# Editing a minibinder against Demequina NAD(P)H-hydrate epimerase

The target was NAD(P)H-hydrate epimerase from Demequina: MTDDTEVPIPSAALPAPLTIAQIKEAELVALSRAPEDVLMDRAARAVARVVREELVAAGQLVPNAHVVILAGSGRNGGDALLAGALLAQDGADVTAVEVSTSAHARGKELFDAAGGVLLNAIAESGLRAADAEVKTADLVIDGIAGLGGTAGLRAPADHLVSVIPSSAVIVSVDLPSGLDADSGEVTGTHVTANVTVAFTAPSWCLVTAPASGAAGRIVVADVGVDVV

Starting minibinder: MKRFKVKSRADREIEELYGEFTEEERELIDAIYDWLDNGDTRLIEVLRERPGDEAVELALLFIESGDRNAARALLRRILRKLRARLEARRRR

The predicted pose of the binder on its target:
Amino acid sequence: MTDDTEVPIPSAALPAPLTIAQIKEAELVALSRAPEDVLMDRAARAVARVVREELVAAGQLVPNAHVVILAGSGRNGGDALLAGALLAQDGADVTAVEVSTSAHARGKELFDAAGGVLLNAIAESGLRAADAEVKTADLVIDGIAGLGGTAGLRAPADHLVSVIPSSAVIVSVDLPSGLDADSGEVTGTHVTANVTVAFTAPSWCLVTAPASGAAGRIVVADVGVDVV
Amino acid sequence: MKRFKVKSRADREIEELYGEFTEEERELIDAIYDWLDNGDTRLIEVLRERPGDEAVELALLFIESGDRNAARALLRRILRKLRARLEARRRR
């Protein structure tokens, strides 16, 4: 980090980038020592903190802010849903949209219990509602796909991302969705984030062209995963 | 005037500001919360009196098709619009 005119300046210097394989290996070691729920709760707290900070920076009050989550079926969507639950407890108006198969079960349960509204965009009525919600969002949490994602977003996620208003802040969990995490390829529809919340260390694609162009400001959260 | 059963922070703010809404706005607010709290279908008639608003049209569609979560999302959007309209009036 020797040139801070090209990269958003975090409150602390970014850790050294790691390959996807290195990050996944560190996560596997952490999962041998602690339940996944503990790691997910930490990730969710970090995402929620970033969302609150971005809403305040945009001149919004967190109570009554309109937050929309785009949730895939994996842990990335679960982290986003849990963050949404925390934000709903803060008084934000949070809607989560399942953009593929059913999202993470614990994440959905806690999100619903916190007063969040869950839509399924595979069904036509759910997609219509999701489209309307995205178009009025103050902030969108991109929880569609994380480090396991490949290039390109599929319907209905590609449509929903395309209608995010330019005024909305976009916070990506792990990696902007629609990027190929291994190659950094940016073919097809993808998220371009204002902020990306990476866990443990940034992946190389977040700091290397072309994918770095979609990452926005990178925040690296410590979720209790040791890098060896 | 009814006390709303749904008690998010946003709901409490609507309740606190209730007297500052117009009579027409209060009728809509009451019908929305009656539906959210109890499923009271008077909301259908109230929404039908307000054609031409996309959120109203979609809310009607979802209520009538039985998609409760989609309906809840659009009704919350309507409440946000009412609050924004009130805030705009208060700044004048």

All structures and binding outcomes here were computed predictions, not measurements.

## 1. L58D/F62W

Consequence of L58D/F62W: weaker predicted binding. On binder helix 4, Leu58 had grazed target Arg128 and Ala132, while Phe62 rested on target Ser125 and Ala129. The variant could not be placed reliably. A carboxylate or a larger ring may have suited this alanine-bearing surface poorly. The starting design stayed the template, the best design so far.

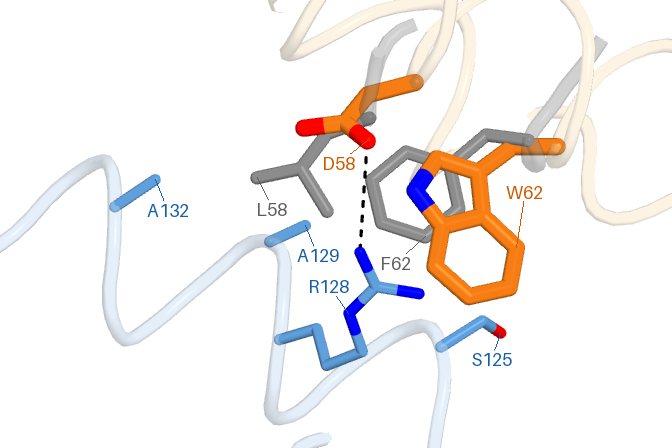
F62W and L58D near target Ser125, Arg128, Ala129 and Ala132, with old side chains gray, new ones orange and target residues blue. Each close-up shows one of several predicted models, with close polar atoms joined by dashes; a bond that most other predictions lack is treated as absent in the text.

## 2. L58Y/R83K

The L58Y/R83K variant's predicted engagement with the target faded sharply. Binder Leu58 had only skimmed target Arg128 and Ala132, as had binder Arg83 at target Asn64. No trustworthy pose emerged, and such light contacts did not explain so large a loss.

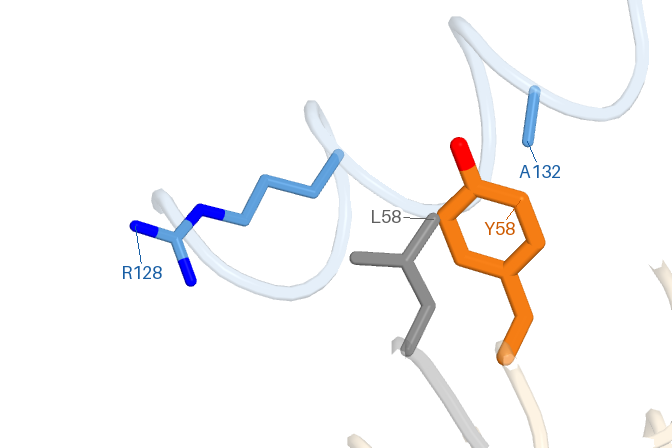
L58Y beside target Arg128 and Ala132.

## 3. D67E/A73L/R80W

Next came D67E/A73L/R80W. Predicted affinity: much worse. The binder's loop residue Asp67 had hydrogen-bonded to target Ser125, its Ala73 had nestled against target Leu119 and Glu133, and its Arg80 had formed salt bridges with target Asp93 and Glu133. Placement became uncertain. Lost charge pairing, crowding by leucine or an overlong loop side chain could each have contributed.

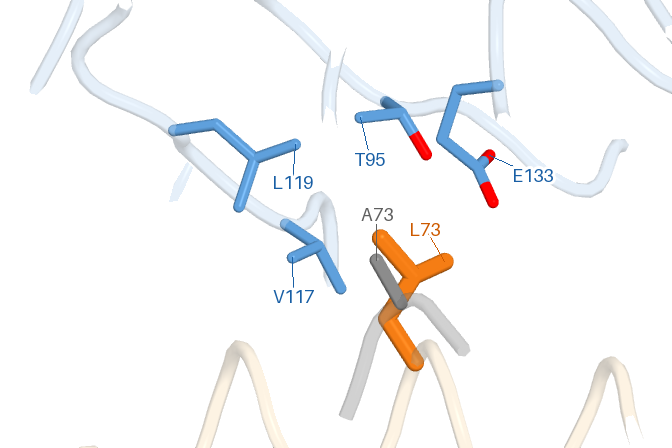
A73L among target Thr95, Val117, Leu119 and Glu133.

## 4. R9G/A10K/R72N

R9G/A10K/R72N weakened modelled binding. On binder helix 1, Arg9 had lain against target Pro63 and Gly91, and Ala10 had brushed target Asn64. Binder Arg72 had leaned on target Val117. With no dependable pose, the cause stayed open, though shortening the arginines removed packing surface and glycine tends to loosen helices.

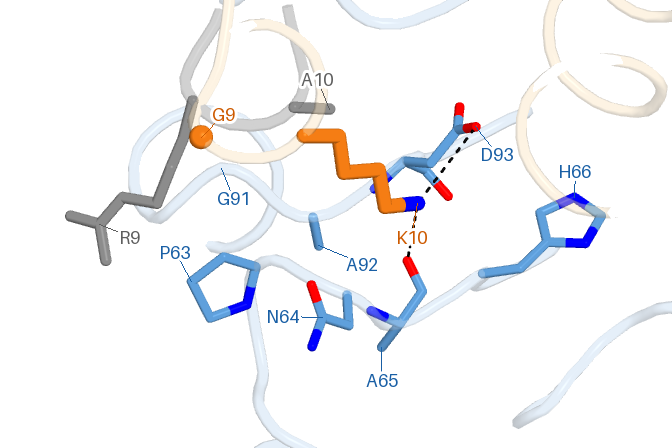
A10K and R9G near target Pro63, Asn64 and Gly91.

## 5. L58S/D67N/R77S

With L58S/D67N/R77S, engagement was expected to fall steeply. Binder Leu58 and Arg77 had made only glancing contacts, whereas binder Asp67 had hydrogen-bonded to target Ser125. The variant found no convincing placement. Neutral asparagine may have accepted that bond less well than aspartate, but its effect was not isolated.

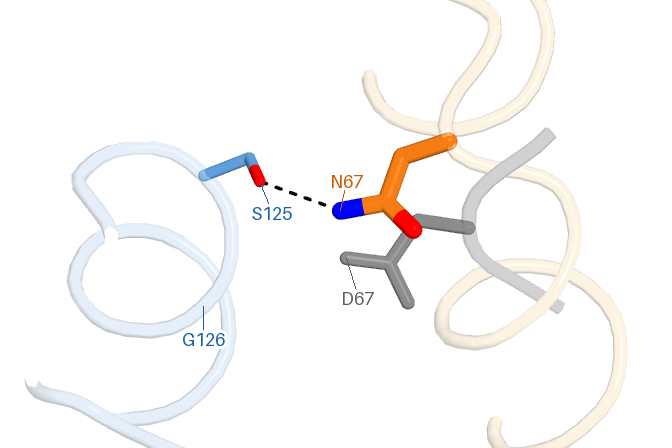
D67N beside target Ser125 and Gly126.

## 6. G19D/R77Q

Next came G19D/R77Q. Predicted affinity: greatly improved. On binder helix 5, Arg77 had hardly engaged target Ala132, Glu133 and Thr136. Glutamine there hydrogen-bonded to the target's Ala132 backbone and to its Glu133, suggesting that a shorter, neutral side chain fitted better. Binder position 19 made no lasting target contact before or after, though an indirect contribution remained possible. This variant became the template.

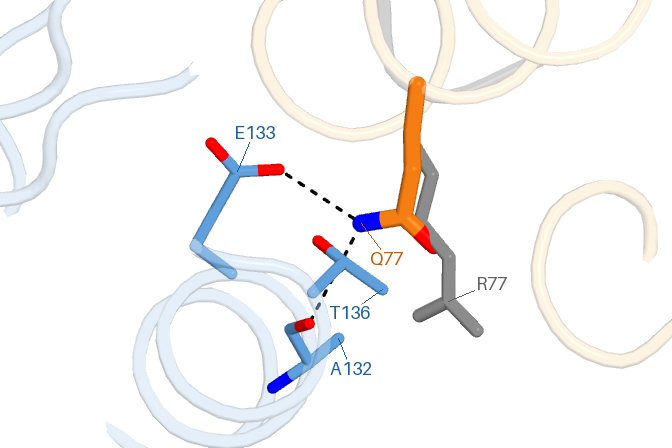
R77Q facing target Ala132, Glu133 and Thr136.

## 7. R76S/Q77M

Consequence of R76S/Q77M: much stronger computed binding. Binder Met77 traded glutamine's hydrogen bonds for packing against target Ala132 and Glu133, plausibly a good use of a flexible, nonpolar chain. Binder Ser76 only grazed target Asp93, where arginine had packed.

Elsewhere, binder Leu58 settled onto target Arg128, and binder Leu61 onto target Ser125 and Arg128. The binder's Arg9, Glu13 and Arg72 lost their respective interactions with target Pro63, Asn64 and Val117. Neither edit could be credited alone, and both entered the template.

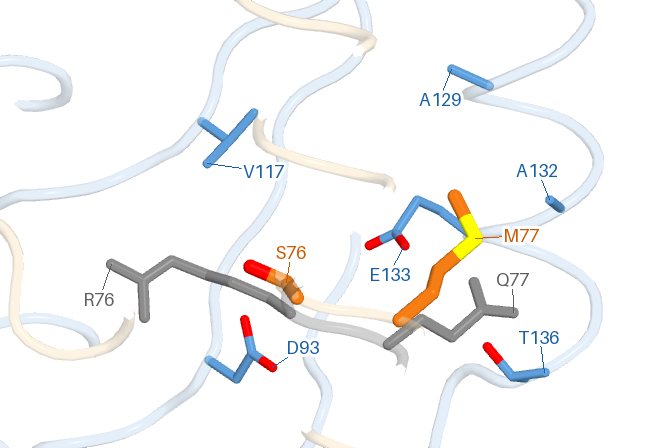
Q77M and R76S near target Asp93, Val117, Ala132 and Glu133.

## 8. K5S/E13S/A70V

The K5S/E13S/A70V variant's modelled engagement dropped sharply. Binder Ala70 had lightly touched target Leu119, Ser125 and Ala129, and valine pressed against the latter two. Binder Ser13 gained a hydrogen bond to target Asn64, and binder Ala73 gained packing against target Leu119, while binder position 5 stayed uninvolved. However, the pose shifted, and the binder's Leu58 and Leu61 lost their packing. Branched valine may have wedged the helices apart.

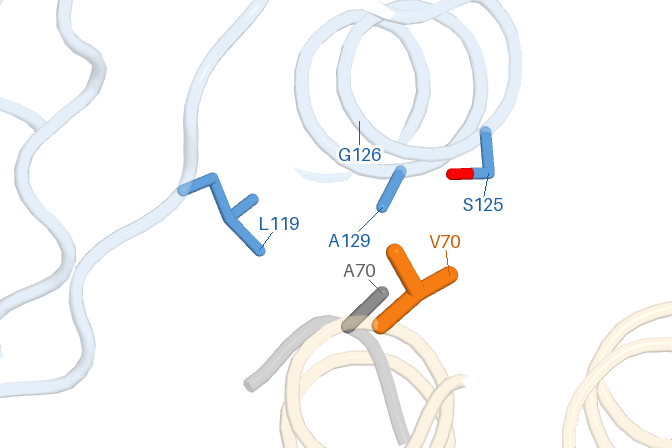
A70V against target Leu119, Ser125 and Ala129.

## 9. K5I/M77A/R80Y

For K5I/M77A/R80Y, predicted affinity worsened greatly. Binder Lys5 had no stable target contact, but Met77 had covered target Ala132 and Glu133, and binder Arg80 had lain against target His66 while pairing with target Asp93 and Glu133. No reliable complex emerged. Alanine's short reach and tyrosine's lack of charge were both plausible causes.

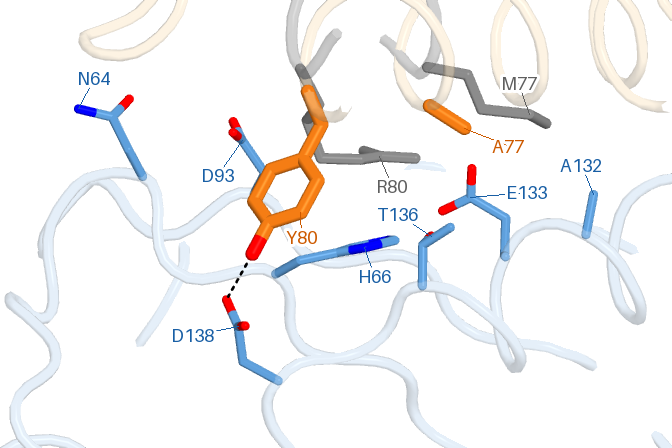
R80Y and M77A near target His66, Asp93, Ala132 and Glu133.

## 10. K5R/R80M/R83A

Consequence of K5R/R80M/R83A: far weaker predicted binding. In the template, binder Arg83 hydrogen-bonded to target Asn64 and joined binder Arg80 in pairing with target Asp93. The variant's pose was unresolved, perhaps because methionine and alanine offered this acidic patch no positive charge.

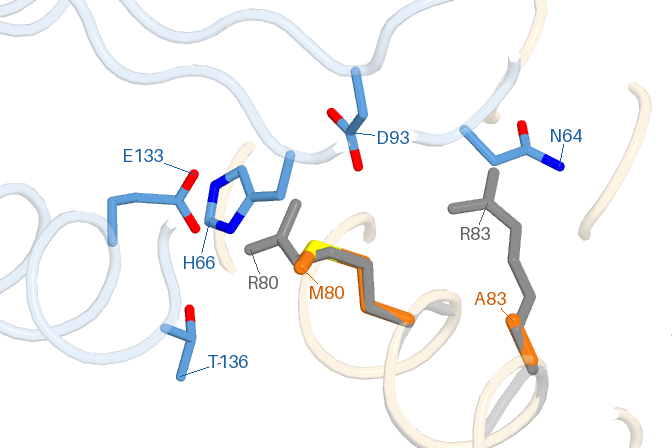
R80M and R83A, overlaid on the template's pose, near target Asn64, His66, Asp93 and Glu133.

## 11. F62Y/A73D/R80E

The F62Y/A73D/R80E variant's engagement was predicted to fade badly. Binder Ala73 and Arg80 had both contacted target Glu133, so acids at those positions probably brought repulsion. Tyrosine also added a hydroxyl where binder Phe62 had met target Ser125 and Ala129. No credible pose was available to check either idea.

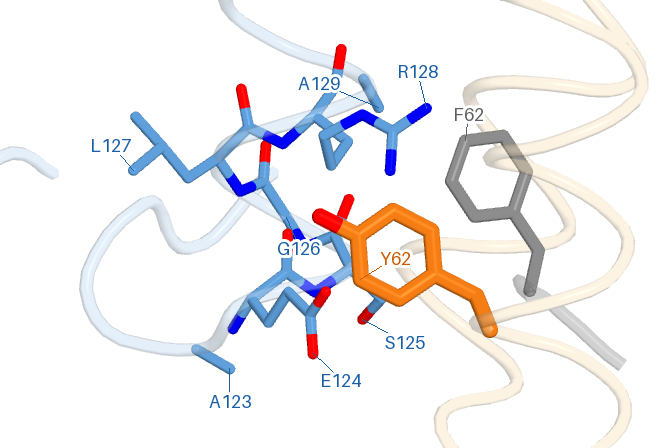
F62Y, overlaid on the template's pose, near target Ser125, Arg128 and Ala129.

## 12. R9Y/A70I/R80F

Next came R9Y/A70I/R80F. Computed affinity: much worse. Binder Arg9 had rested on target Gly91, and the new contacts could not be established. Phenylalanine could not replace binder Arg80's salt bridges, and isoleucine at binder position 70 may have crowded target Ser125 and Ala129, as suspected for valine.

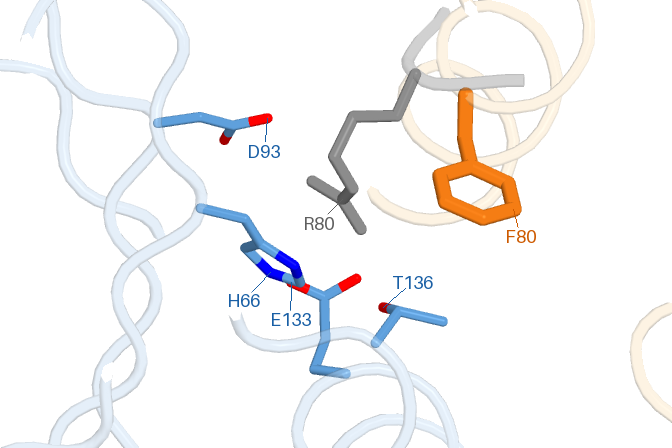
R80F, overlaid on the template's pose, near target His66, Asp93 and Glu133.

## 13. R3M/D67N/R83K

R3M/D67N/R83K greatly weakened predicted binding. Binder Arg3 had no persistent target contact, but Asp67 had hydrogen-bonded to the target's Ser125 and Gly126 backbone, and binder Arg83 had engaged target Asn64 and Asp93. The variant lacked a dependable pose. Although D67N and R83K looked conservative, aspartate's charge or arginine's broad hydrogen-bonding group may have mattered.

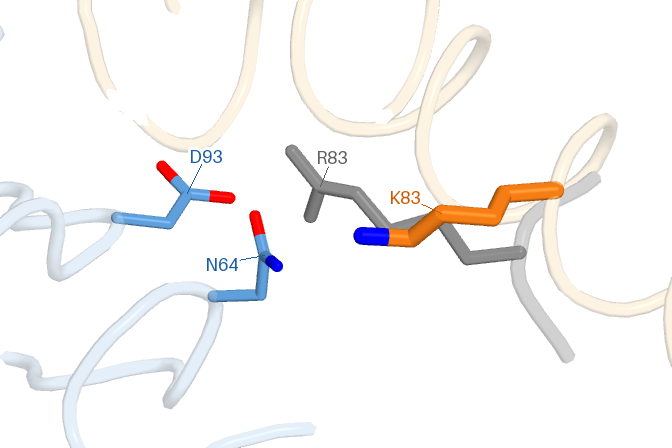
R83K beside target Asn64 and Asp93.

## 14. E15Q/P51R/S76R

The E15Q/P51R/S76R variant's predicted engagement intensified. Where serine had merely brushed target Asp93, the restored binder Arg76 formed a salt bridge with it, hydrogen-bonded to the target's Gly115 backbone and lay against target Val117. Binder Arg83 lost its own bridge to that aspartate. Binder positions 15 and 51 made no steady target contact either way, leaving Arg76 the likeliest, though unproven, contributor. All three edits joined the template.

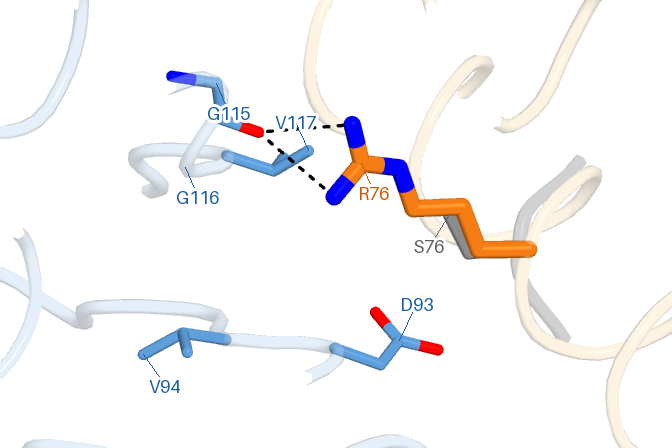
S76R near target Asp93, Gly115 and Val117.

## 15. N69K/R83E

Next came N69K/R83E. Modelled affinity: far worse. Binder Asn69 had hydrogen-bonded to the target's Leu118 backbone, whereas lysine only skimmed target Asp112, Val117, Leu118 and Leu119. Binder Glu83 gave up arginine's hydrogen bond and packing with target Asn64 and found no replacement. Either loss could have mattered.

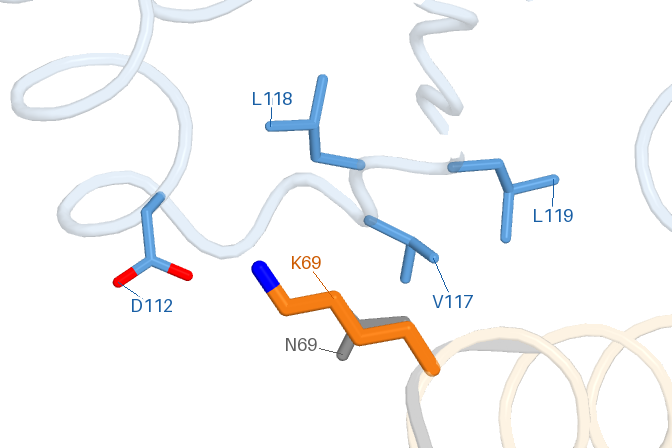
N69K near target Asp112, Val117, Leu118 and Leu119.

## 16. R9T/D67G/R83Y

Consequence of R9T/D67G/R83Y: much weaker expected binding. The binder's Arg9, Asp67 and Arg83 had engaged target Gly91, Ser125 and Asn64, respectively. The variant could not be positioned with confidence. Glycine removed a hydrogen-bonding side chain and may have loosened the loop, though the other edits could have shared the blame.

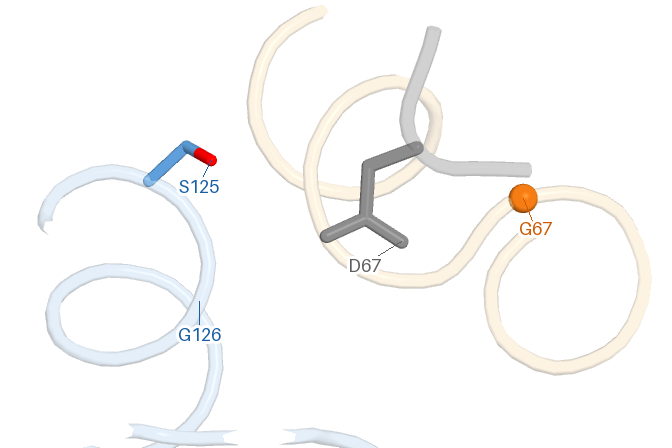
D67G beside target Ser125 and Gly126.

## What the target wants from a binder

Variant 14 was the overall best, with a confidently modelled interface and far better predicted binding than the start. Its net edits were E15Q/G19D/P51R/R77M.

Final sequence: MKRFKVKSRADREIQELYDEFTEEERELIDAIYDWLDNGDTRLIEVLRERRGDEAVELALLFIESGDRNAARALLRMILRKLRARLEARRRR

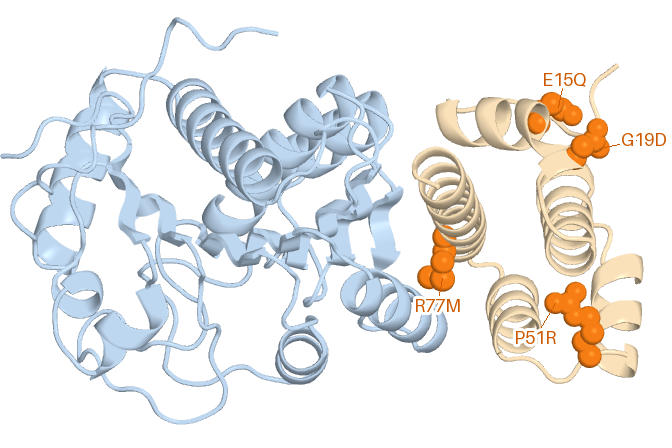
The final complex, with the target pale blue, the binder pale orange and side chains differing from the start as orange spheres.

The predictions favored arginines along binder helix 5: Arg76 and Arg80 at target Asp93, Arg80 also at target His66 and Glu133, and Arg83 at target Asn64. Position 76 was negotiable, since serine appeared there in an improved variant. At binder position 77, they favored a neutral side chain reaching target Ala132, with methionine in the best design.

They also favored keeping the binder's hydrophobic Leu58, Leu61 and Phe62 against the target helix bearing Ser125, Arg128 and Ala129. Short polar residues supplied hydrogen bonds, from binder Asp67 to target Ser125 and from binder Asn69 to the target's Leu118 backbone.

On the binder, the predictions argued against enlarging Ala70 or Ala73, placing acids opposite the target's acidic patch, and replacing Asp67, Arg80 or Arg83. Because every variant combined edits, these preferences remained inferences.